# Reshaping a minibinder against FliW, one variant at a time

A phenylalanine on a short helical stretch of FliW offers a binder a broad, oily ring to press against. Around it lie hydrophobic strand residues and loops rich in charge. FliW is a flagellar assembly factor, here from Oscillospiraceae, and its partner in this run was a helical minibinder of 67 residues. All structures and binding effects below were computed, and none was measured.

Target sequence: METLTRDFGTVTYQRKDVIEFVEPIYGFNEYKKFILLCDQEIGPQFAWLQSLEEPELCFILTNPDIVDPTYKENIPESACKVTGSNVCECWSMTAIPENFADATINLKSPILISQSSHKAAQVILDADYPVRCPIKKQAKEGTGKC

Starting binder: PLSEEDVRRIVREALEELGEESEEVFEVMYNFARAYFGEDNLDEYEDDEEGLKEEIKALYRLYRRVR

Here is the predicted structure of the unmutated complex.
Amino acid sequence: METLTRDFGTVTYQRKDVIEFVEPIYGFNEYKKFILLCDQEIGPQFAWLQSLEEPELCFILTNPDIVDPTYKENIPESACKVTGSNVCECWSMTAIPENFADATINLKSPILISQSSHKAAQVILDADYPVRCPIKKQAKEGTGKC
Amino acid sequence: PLSEEDVRRIVREALEELGEESEEVFEVMYNFARAYFGEDNLDEYEDDEEGLKEEIKALYRLYRRVR
């Protein structure tokens, strides 16, 4: 199958790659089918959630481990079970304003994607996480190679 | 520790290796690198300038894709 995308031109995908939202992205209730695109040269910390229903609709997702390596382990199992699964990928919605240095991620309302079914949801966490968390890399434990 | 001049040099080298010569883009990427890594993380790259350069290249590719 082929689709036009906002940032990757025309891409091919398989039906198994389709991500279907059972709880929609807030403000985008009518858009339920997406694919997740990655760029190997940019690396695994960023991904593009591309709508299959509107080519101009694409969200940038960031791995929240960048800012808080404990964040994913503190996601309640009940949040992941909204997708109908016990094992989910966790991504944060990214906001990139005109000033690129002011980019933020939403830690309050993550995107959860079931690894088995690719059903997805945006959920609101009860914990006091910020909606606009600056993208500041957490200091690496393994960078002490001296 | 890496000085401001060291970070500017590394950003410049990363962009030049990718064929980017715009001074305007250089300032964007320098500011982004400072925000993304922060003072504490930049100091930890003192002995790994090539690692920092490769991460800056990845950030530049992100910038170019969303521009």
């Amino acid at each position: 199958m082929e689709t036009l995308t906002r940032d990757f031109g025309t891409v091919t995908y398989q039906r198994k790659d389709v991500i279907e939202f059972v709880e929609p992205i807030y403000g985008f209730n009518e858009y339920k089918k997406f694919i997740l695109l990655c760029d190997q040269e940019i690396g695994p910390q960023f991904a593009w959630l591309q709508s299959l229903e509107e080519p101009e609709l694409c969200f940038i997702l960031t791995n929240p481990d960048i800012v808080d390596p404990t964040y994913k382990e503190n996601i309640p199992e009940s949040a992941c079970k909204v997708t109908g699964s016990n094992v989910c990928e966790c991504w944060s919605m990214t906001a990139i304003p005109e000033n690129f240095a002011d980019a933020t991620i939403n830690l309050k309302s993550p995107i959860l994607i079931s690894q088995s079914s690719h059903k997805a949801a945006q959920v609101i966490l009860d914990a006091d996480y910020p909606v606009r968390c600056p993208i500041k890399k957490q200091a690496k434990e393994g960078t002490g190679k001296c | 520790p890496l000085s401001e001049e060291d970070v500017r040099r590394i950003v410049r080298e990363a962009l030049e290796e990718l064929g980017e010569e715009s001074e305007e883009v250089f300032e964007v990427m320098y500011n982004f690198a400072r925000a993304y890594f922060g003072e504490d993380n930049l100091d930890e790259y003192e002995d790994d300038e090539e690692g920092l350069k490769e991460e800056i290249k990845a950030l530049y590719r992100l910038y170019r894709r969303v521009r």

In the starting model, the binder's second helix lay against target F100, A101 and the loop around K137, which the third helix also reached. The fourth helix covered target I42, F46 and W48. Each variant was made from the current lead, the best design up to that point.

## L to Q at position 59

Binder L59, in the fourth helix, had no lasting contact with the target. The interface after this replacement was predicted to be less stable, and the start remained the lead. The variant could not be placed reliably, so the cause is uncertain, but a polar amide may suit this greasy neighborhood poorly.

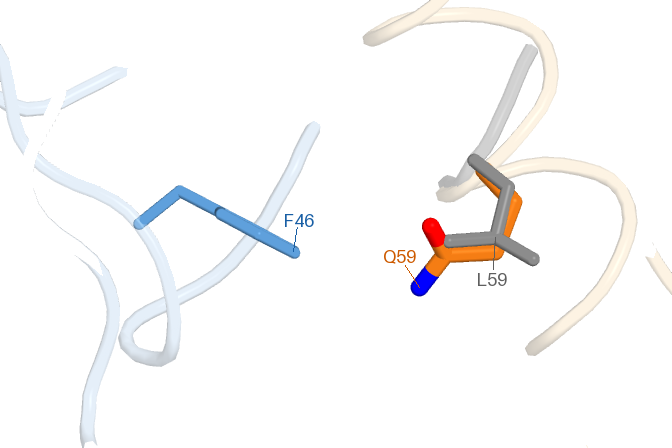
L to Q at position 59 near target F46, with the old side chain gray, the new one orange and target residues blue. Each close-up shows one of several predicted models, with close polar atoms joined by dashes; the text goes by what most predictions agree on, which may be fewer bonds.

## A to P at position 58

Binder A58 rested on target I42. Against the current lead, the proline variant won on predicted affinity and took its place. P58 still touched I42, while binder V28 reached target F100 and binder N41 lost its hydrogen bond to target A139. Proline usually strains a helix, and these contacts offer no clear explanation for the gain.

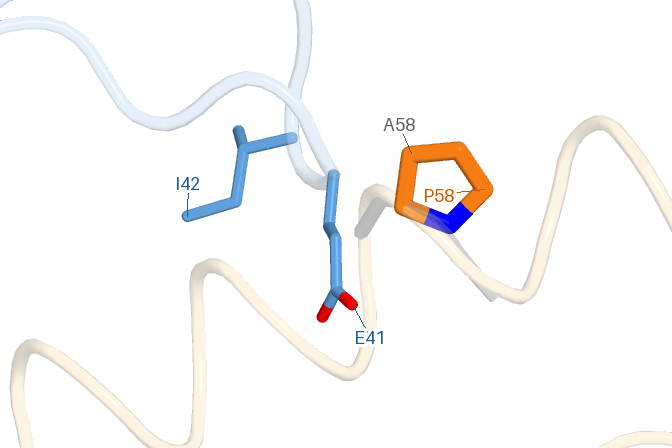
A to P at position 58, beside target E41 and I42.

## N to D at position 31, A to V at 35, L to F at 59

Binder N31 only grazed target A101, as did A35, which also brushed I135 and K136. L59 now skimmed target F46 and F100. After these replacements the binder was expected to bind tighter, and all three were carried forward.

D31 stayed marginal, but V35 settled on target K136 and F59 on target F46 and I135. Larger hydrophobic side chains plausibly filled spare room, though no single replacement can take the credit.

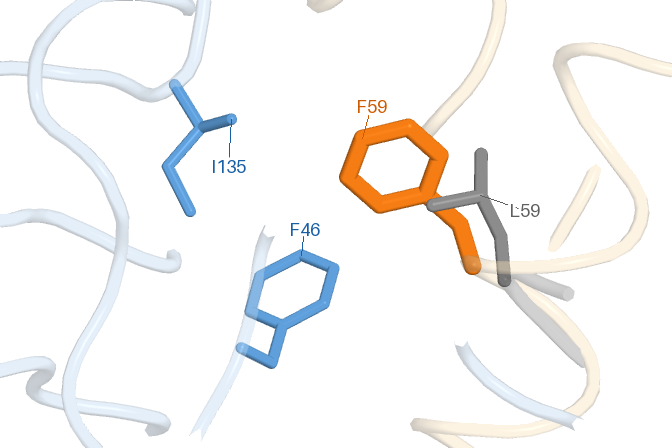
L to F at position 59, with target F46 and I135.

## F to Y at position 32, E to D at 55, L to F at 62

Binder F32 lay on target F100 and A101, E55 formed a salt bridge with target K137, and L62 nestled among target F46, W48, I96 and F100. The modelled interface became far less stable, so the lead stood.

F62 reached further, to target I42 and I60, but Y32 lost A101 and the shorter D55 lost the salt bridge. Either loss, or crowding by the new ring, could be responsible.

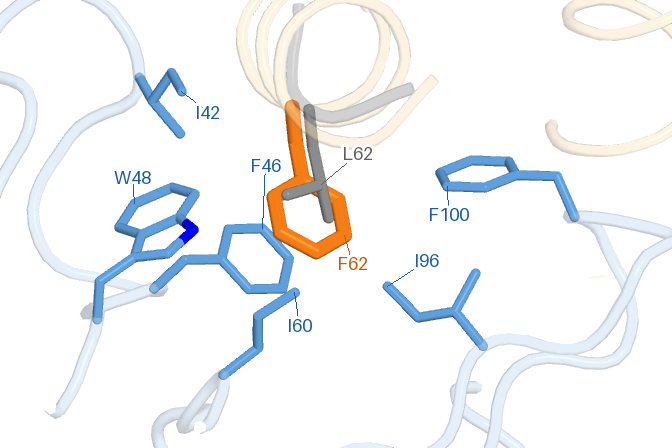
L to F at position 62, among target I42, F46, W48, I60, I96 and F100.

## F to N at position 32

This replacement changed only the binder ring lying on target F100 and A101. The variant lost heavily to the current lead on predicted affinity. N32 touched both residues and even hydrogen-bonded to the A101 backbone. That bond apparently could not pay for the loss of a broad nonpolar face.

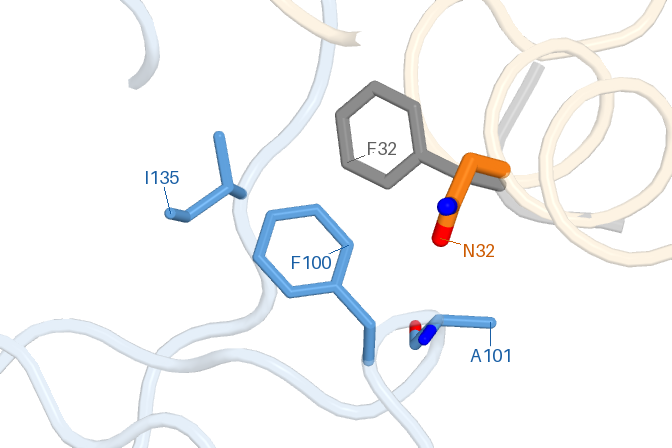
F to N at position 32, with target F100, A101 and I135.

## F to W at position 37, Y to F at 45, Y to S at 63

Binder F37 leaned on target K137, Y45 hydrogen-bonded to it, and Y63 touched target F100. The resulting binder was predicted to bind more loosely and was dropped.

W37 hardly reached K137, and F45 had no hydroxyl to offer it. S63 still met F100, but binder R67 lost its bonds to the backbone of target P97 and E98. Thinner cover over both K137 and F100 may have added up.

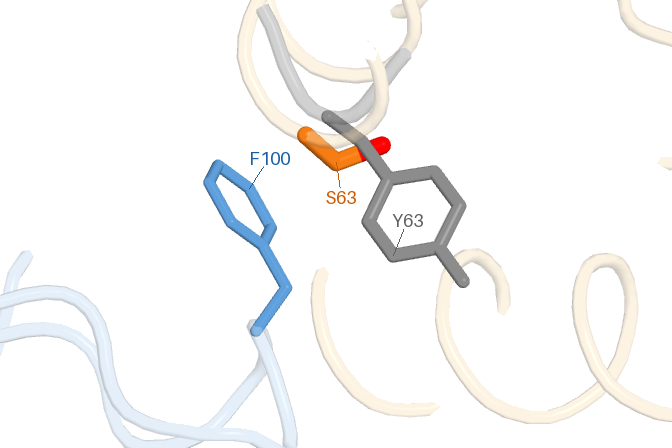
Y to S at position 63, beside target F100.

## V to P at position 35, R to K at 65

Binder V35 sat against target K136. R65 lay on target F8 and W48, bonded to the D7 backbone and paired with D39. The interface was computed to be much less stable, leaving the lead unchanged.

K65 preserved those interactions, whereas P35 left K136 and neighboring F37 came off target K137. Proline distorting the second helix is the likelier cause, though it was not tested alone.

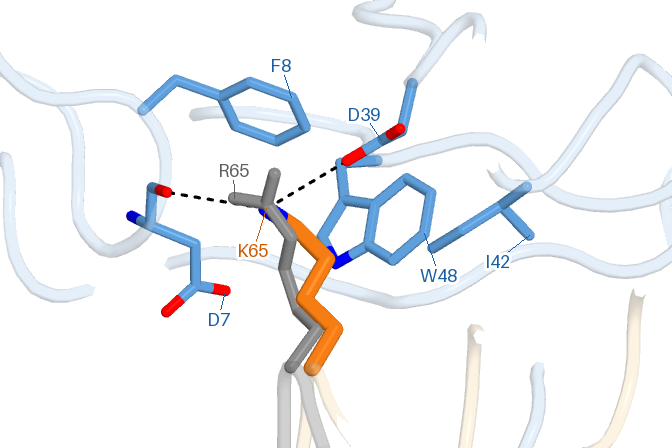
R to K at position 65, with target D7, F8, D39, I42 and W48.

## D to N at position 31, F to G at 32, Y to F at 36

Binder D31 brushed target A101, and F32 covered F100 and A101. Y36 lay along target I135, K136 and K137, with a backbone hydrogen bond to K137. This variant fell far behind the current lead on predicted affinity.

No dependable binding arrangement emerged. Glycine removes the ring at 32 and tends to loosen helices, making it the main suspect.

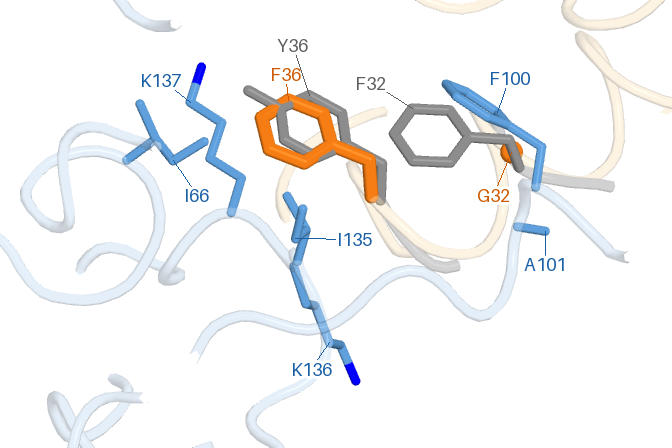
Y to F at position 36 and F to G at 32, with target I66, F100, A101, I135, K136 and K137.

## Y to F at position 45, Y to H at 63

Binder Y45 hydrogen-bonded to target K137, and Y63 rested against target F100. After these replacements the binder was expected to bind about as before, and the lead was kept.

F45 lost its contact and binder R67 lost its backbone bonds, but H63 stayed on target F100, joined by binder M29. The Y45 hydroxyl therefore looked dispensable, at least with a ring retained at 63.

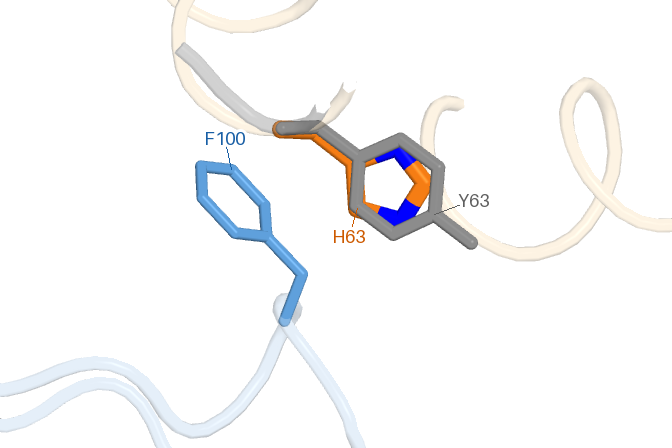
Y to H at position 63, beside target F100.

## D to I at position 31, F to M at 32, E to Q at 44

Binder D31 and E44 made only glancing contact, with target A101 and K140 respectively, while F32 covered target F100 and A101. The predicted interface was far less stable, and the variant was discarded.

Its placement was too uncertain to read contacts from. Flexible methionine may be a poor stand-in for a flat ring, although the other replacements could have contributed.

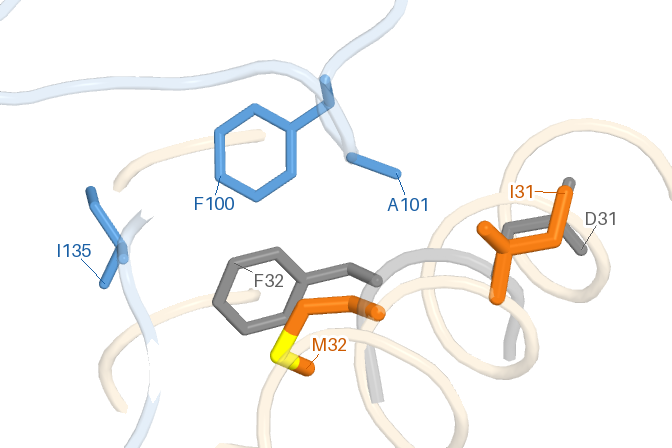
F to M at position 32 and D to I at 31, laid onto the earlier design's pose, with target F100, A101 and I135.

## Y to W at position 63, R to Q at 67

Binder Y63 touched target F100, and the terminal R67 hydrogen-bonded to the backbone of target P97 and E98. This variant beat the current lead on predicted affinity, and both replacements were carried forward.

W63 took over the bonding to P97 and E98 while staying on F100, leaving Q67 almost free. Binder V28 and M29 also closed onto F100. Tryptophan combines a wide face with a hydrogen-bond donor, which plausibly suits a phenylalanine next to exposed backbone, though the two replacements were never separated.

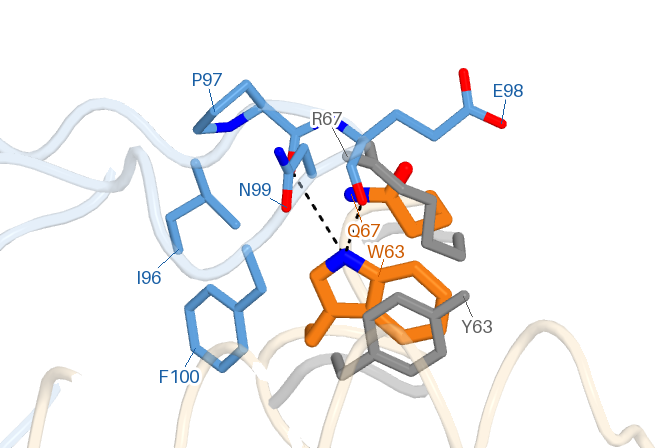
R to Q at position 67 and Y to W at 63, with target I96, P97, E98, N99 and F100.

## V to Y at position 28

Binder V28 sat against target F100. With tyrosine there, the binder was predicted to bind far more loosely, so valine stayed. Y28 met target E98 and N99 instead, hydrogen-bonding to E98, and binder V35 lost target A101. The ring was probably too large for the space beside F100.

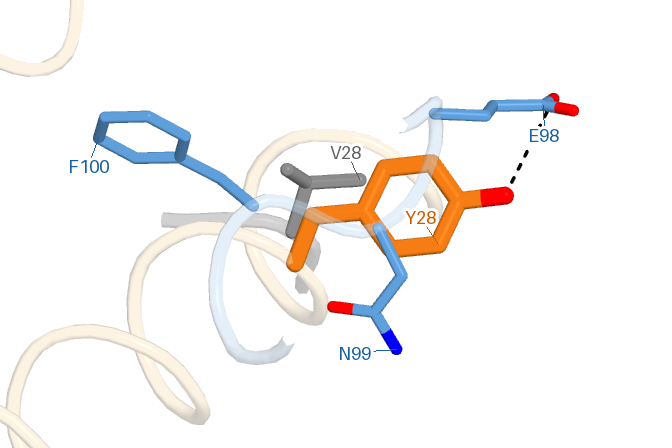
V to Y at position 28, with target E98, N99 and F100.

## V to A at position 35, N to Y at 41, R to L at 61

Binder V35 touched target A101 and K136, and N41 bonded to the target K137 backbone. R61 lay on target E41 and I42, forming a salt bridge with E41. The modelled interface was less stable, and the lead held.

Y41 spread along target K137 to A139, but A35 lost K136, L61 lost the salt bridge, and binder V28 left target F100. The added loop contact apparently did not offset these losses.

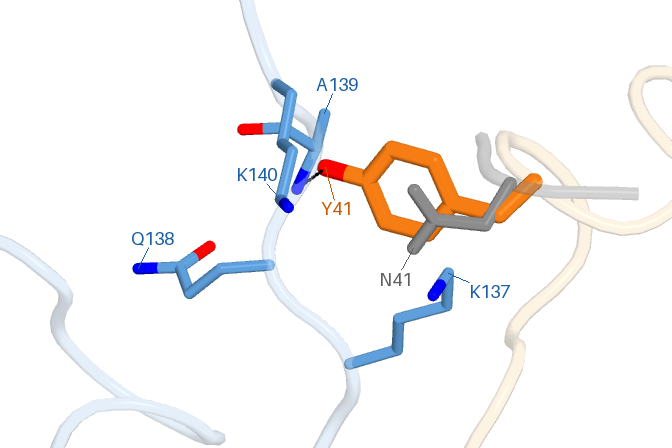
N to Y at position 41, along target K137, Q138, A139 and K140.

## P to G at position 1, D to N at 43, P to K at 58

Binder P1 and D43 had no persistent target contacts, and P58 now only skimmed target I42. Against the current lead, this variant lost by a wide margin on predicted affinity.

G1 and N43 stayed clear of the target. K58 lay on I42, but binder V28 and M29 left target F100, and F32 left A101, suggesting that the second helix had shifted.

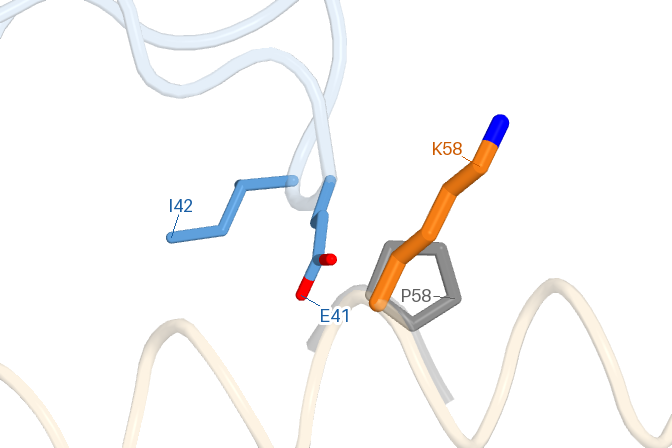
P to K at position 58, with target E41 and I42.

## P to K at position 58

Here the proline skimming target I42 was replaced alone. The binder was expected to bind more loosely, so proline stayed. K58 again reached I42, while binder V28 lost target F100 and W63 lost its bond to target E98. Proline may help by setting the helix geometry. The milder drop suggests that the replacements at 1 or 43 had also cost something.

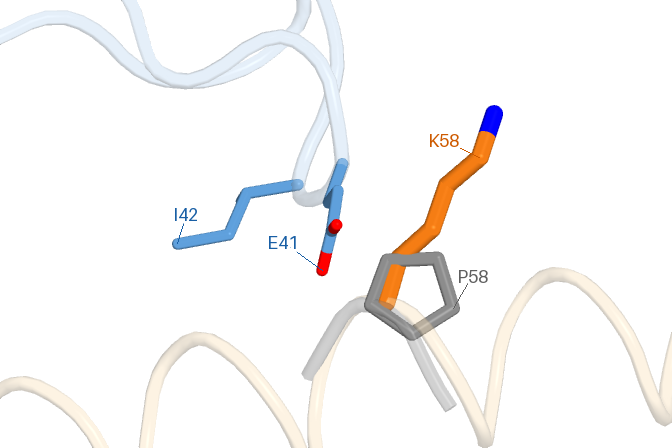
The lone replacement of P to K at position 58, beside target E41 and I42.

## V to A at position 35, W to Y at 63, Q to R at 67

Binder V35 met target A101 and K136, W63 engaged target P97, E98 and F100, and Q67 just brushed that loop. Restoring the starting residues gave a far less stable predicted interface, and the lead remained.

R67 recovered its backbone bonds and Y63 touched F100, but A35 hardly reached the target and binder F59 lost F100. This suggests that valine and tryptophan together fitted more snugly.

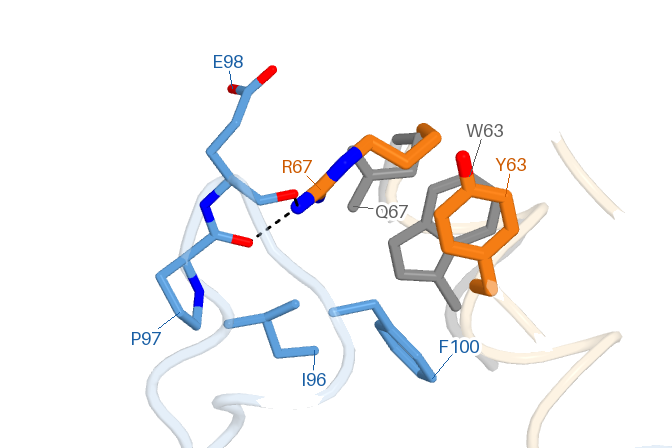
W to Y at position 63 and Q to R at 67, with target I96, P97, E98 and F100.

## N to G at position 41, R to L at 61, V to A at 66

Binder N41 bonded to the target K137 backbone, R61 paired with target E41, and V66 touched target I60 and I96. The variant roughly tied with the current lead on predicted affinity and was not adopted.

G41 lost contact, L61 kept E41 and I42 without a salt bridge, and A66 kept only I96. These interactions seemed to contribute little, perhaps because exposed polar groups are well served by water.

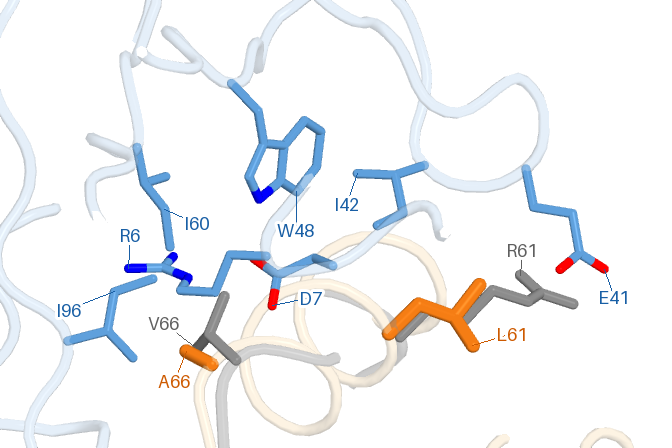
V to A at position 66 and R to L at 61, with target R6, D7, E41, I42, W48, I60 and I96.

## V to A at position 66

This time only the valine against target I60 and I96 changed. Predicted binding stayed about the same, as did the lead. A66 retained I96, and binder P58 and L62 settled onto target I42, possibly making up for the lost I60 contact.

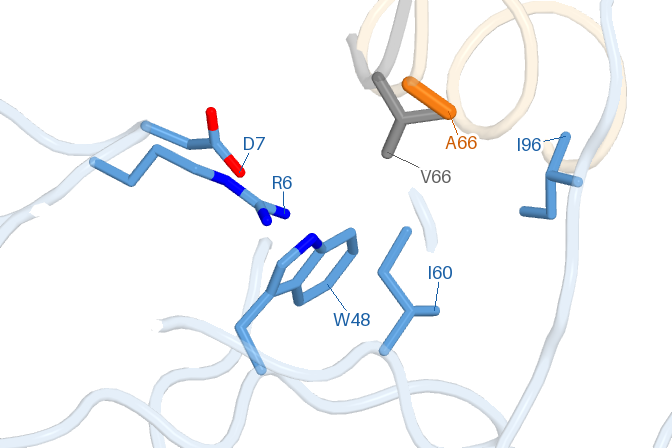
V to A at position 66, with target R6, D7, W48, I60 and I96.

## Y to S at position 36

Binder Y36 stretched along target I135, K136 and K137. The interface with serine was computed to be far less stable, so tyrosine stayed. S36 kept the backbone bond to K137 and added a hydrogen bond to the I135 backbone, but the ring's packing vanished, and binder V28 and M29 left target F100. The ring probably both covered this loop and steadied the helix.

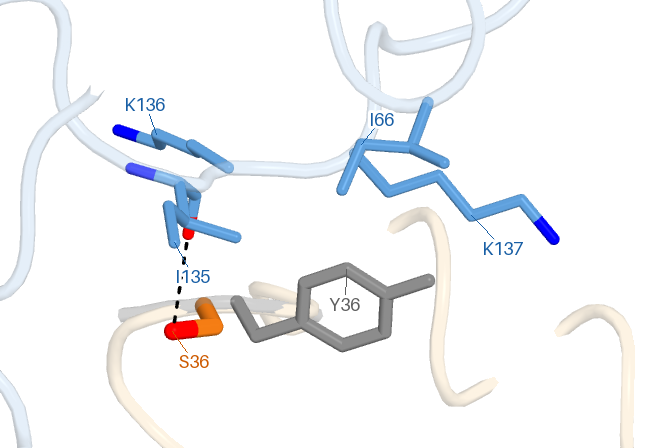
Y to S at position 36, with target I66, I135, K136 and K137.

## What FliW wants from a binder

The best design was the lead that emerged from Y to W at position 63 and R to Q at 67. It also carried D31, V35, P58 and F59. It was predicted to bind far better than the start, with a confidently modelled interface.

Final binder: PLSEEDVRRIVREALEELGEESEEVFEVMYDFARVYFGEDNLDEYEDDEEGLKEEIKPFYRLWRRVQ

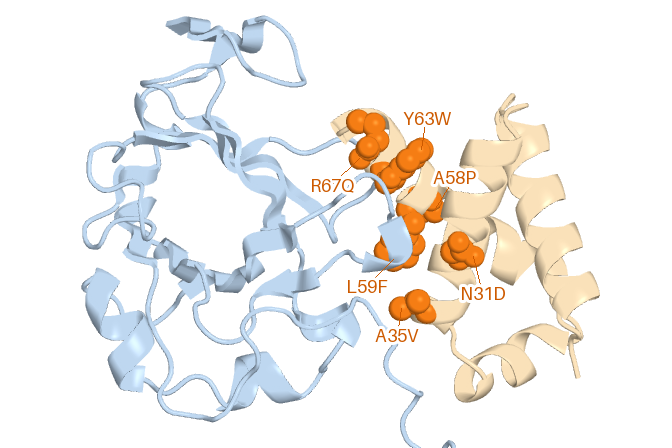
The final complex, with the target pale blue, the binder pale orange and side chains that differ from the start as orange spheres.

The predictions favor a close hydrophobic collar around target F100, built from binder V28, M29, F32, F59 and W63. Position 32 appears to need phenylalanine, since every variant replacing it fared far worse. Position 28 suits a compact side chain, and 63 a ring that can also bond to the target backbone at P97 and E98.

Along target I135 to K137, the models favor tyrosine at binder position 36 and valine at 35. They also support keeping proline at 58. Binder E55 against target K137, L62 against F46 and W48, and a positive charge at 65 against D39 all persisted, though none was tested alone. Binder positions 41, 45, 61 and 66 looked more forgiving.

The predictions argue against glutamine at 59, lysine at 58, a bulky ring at 28 and probably proline at 35. Above all, they disfavor giving up the rings at 32 and 36 for small polar side chains, even when a new hydrogen bond comes in exchange.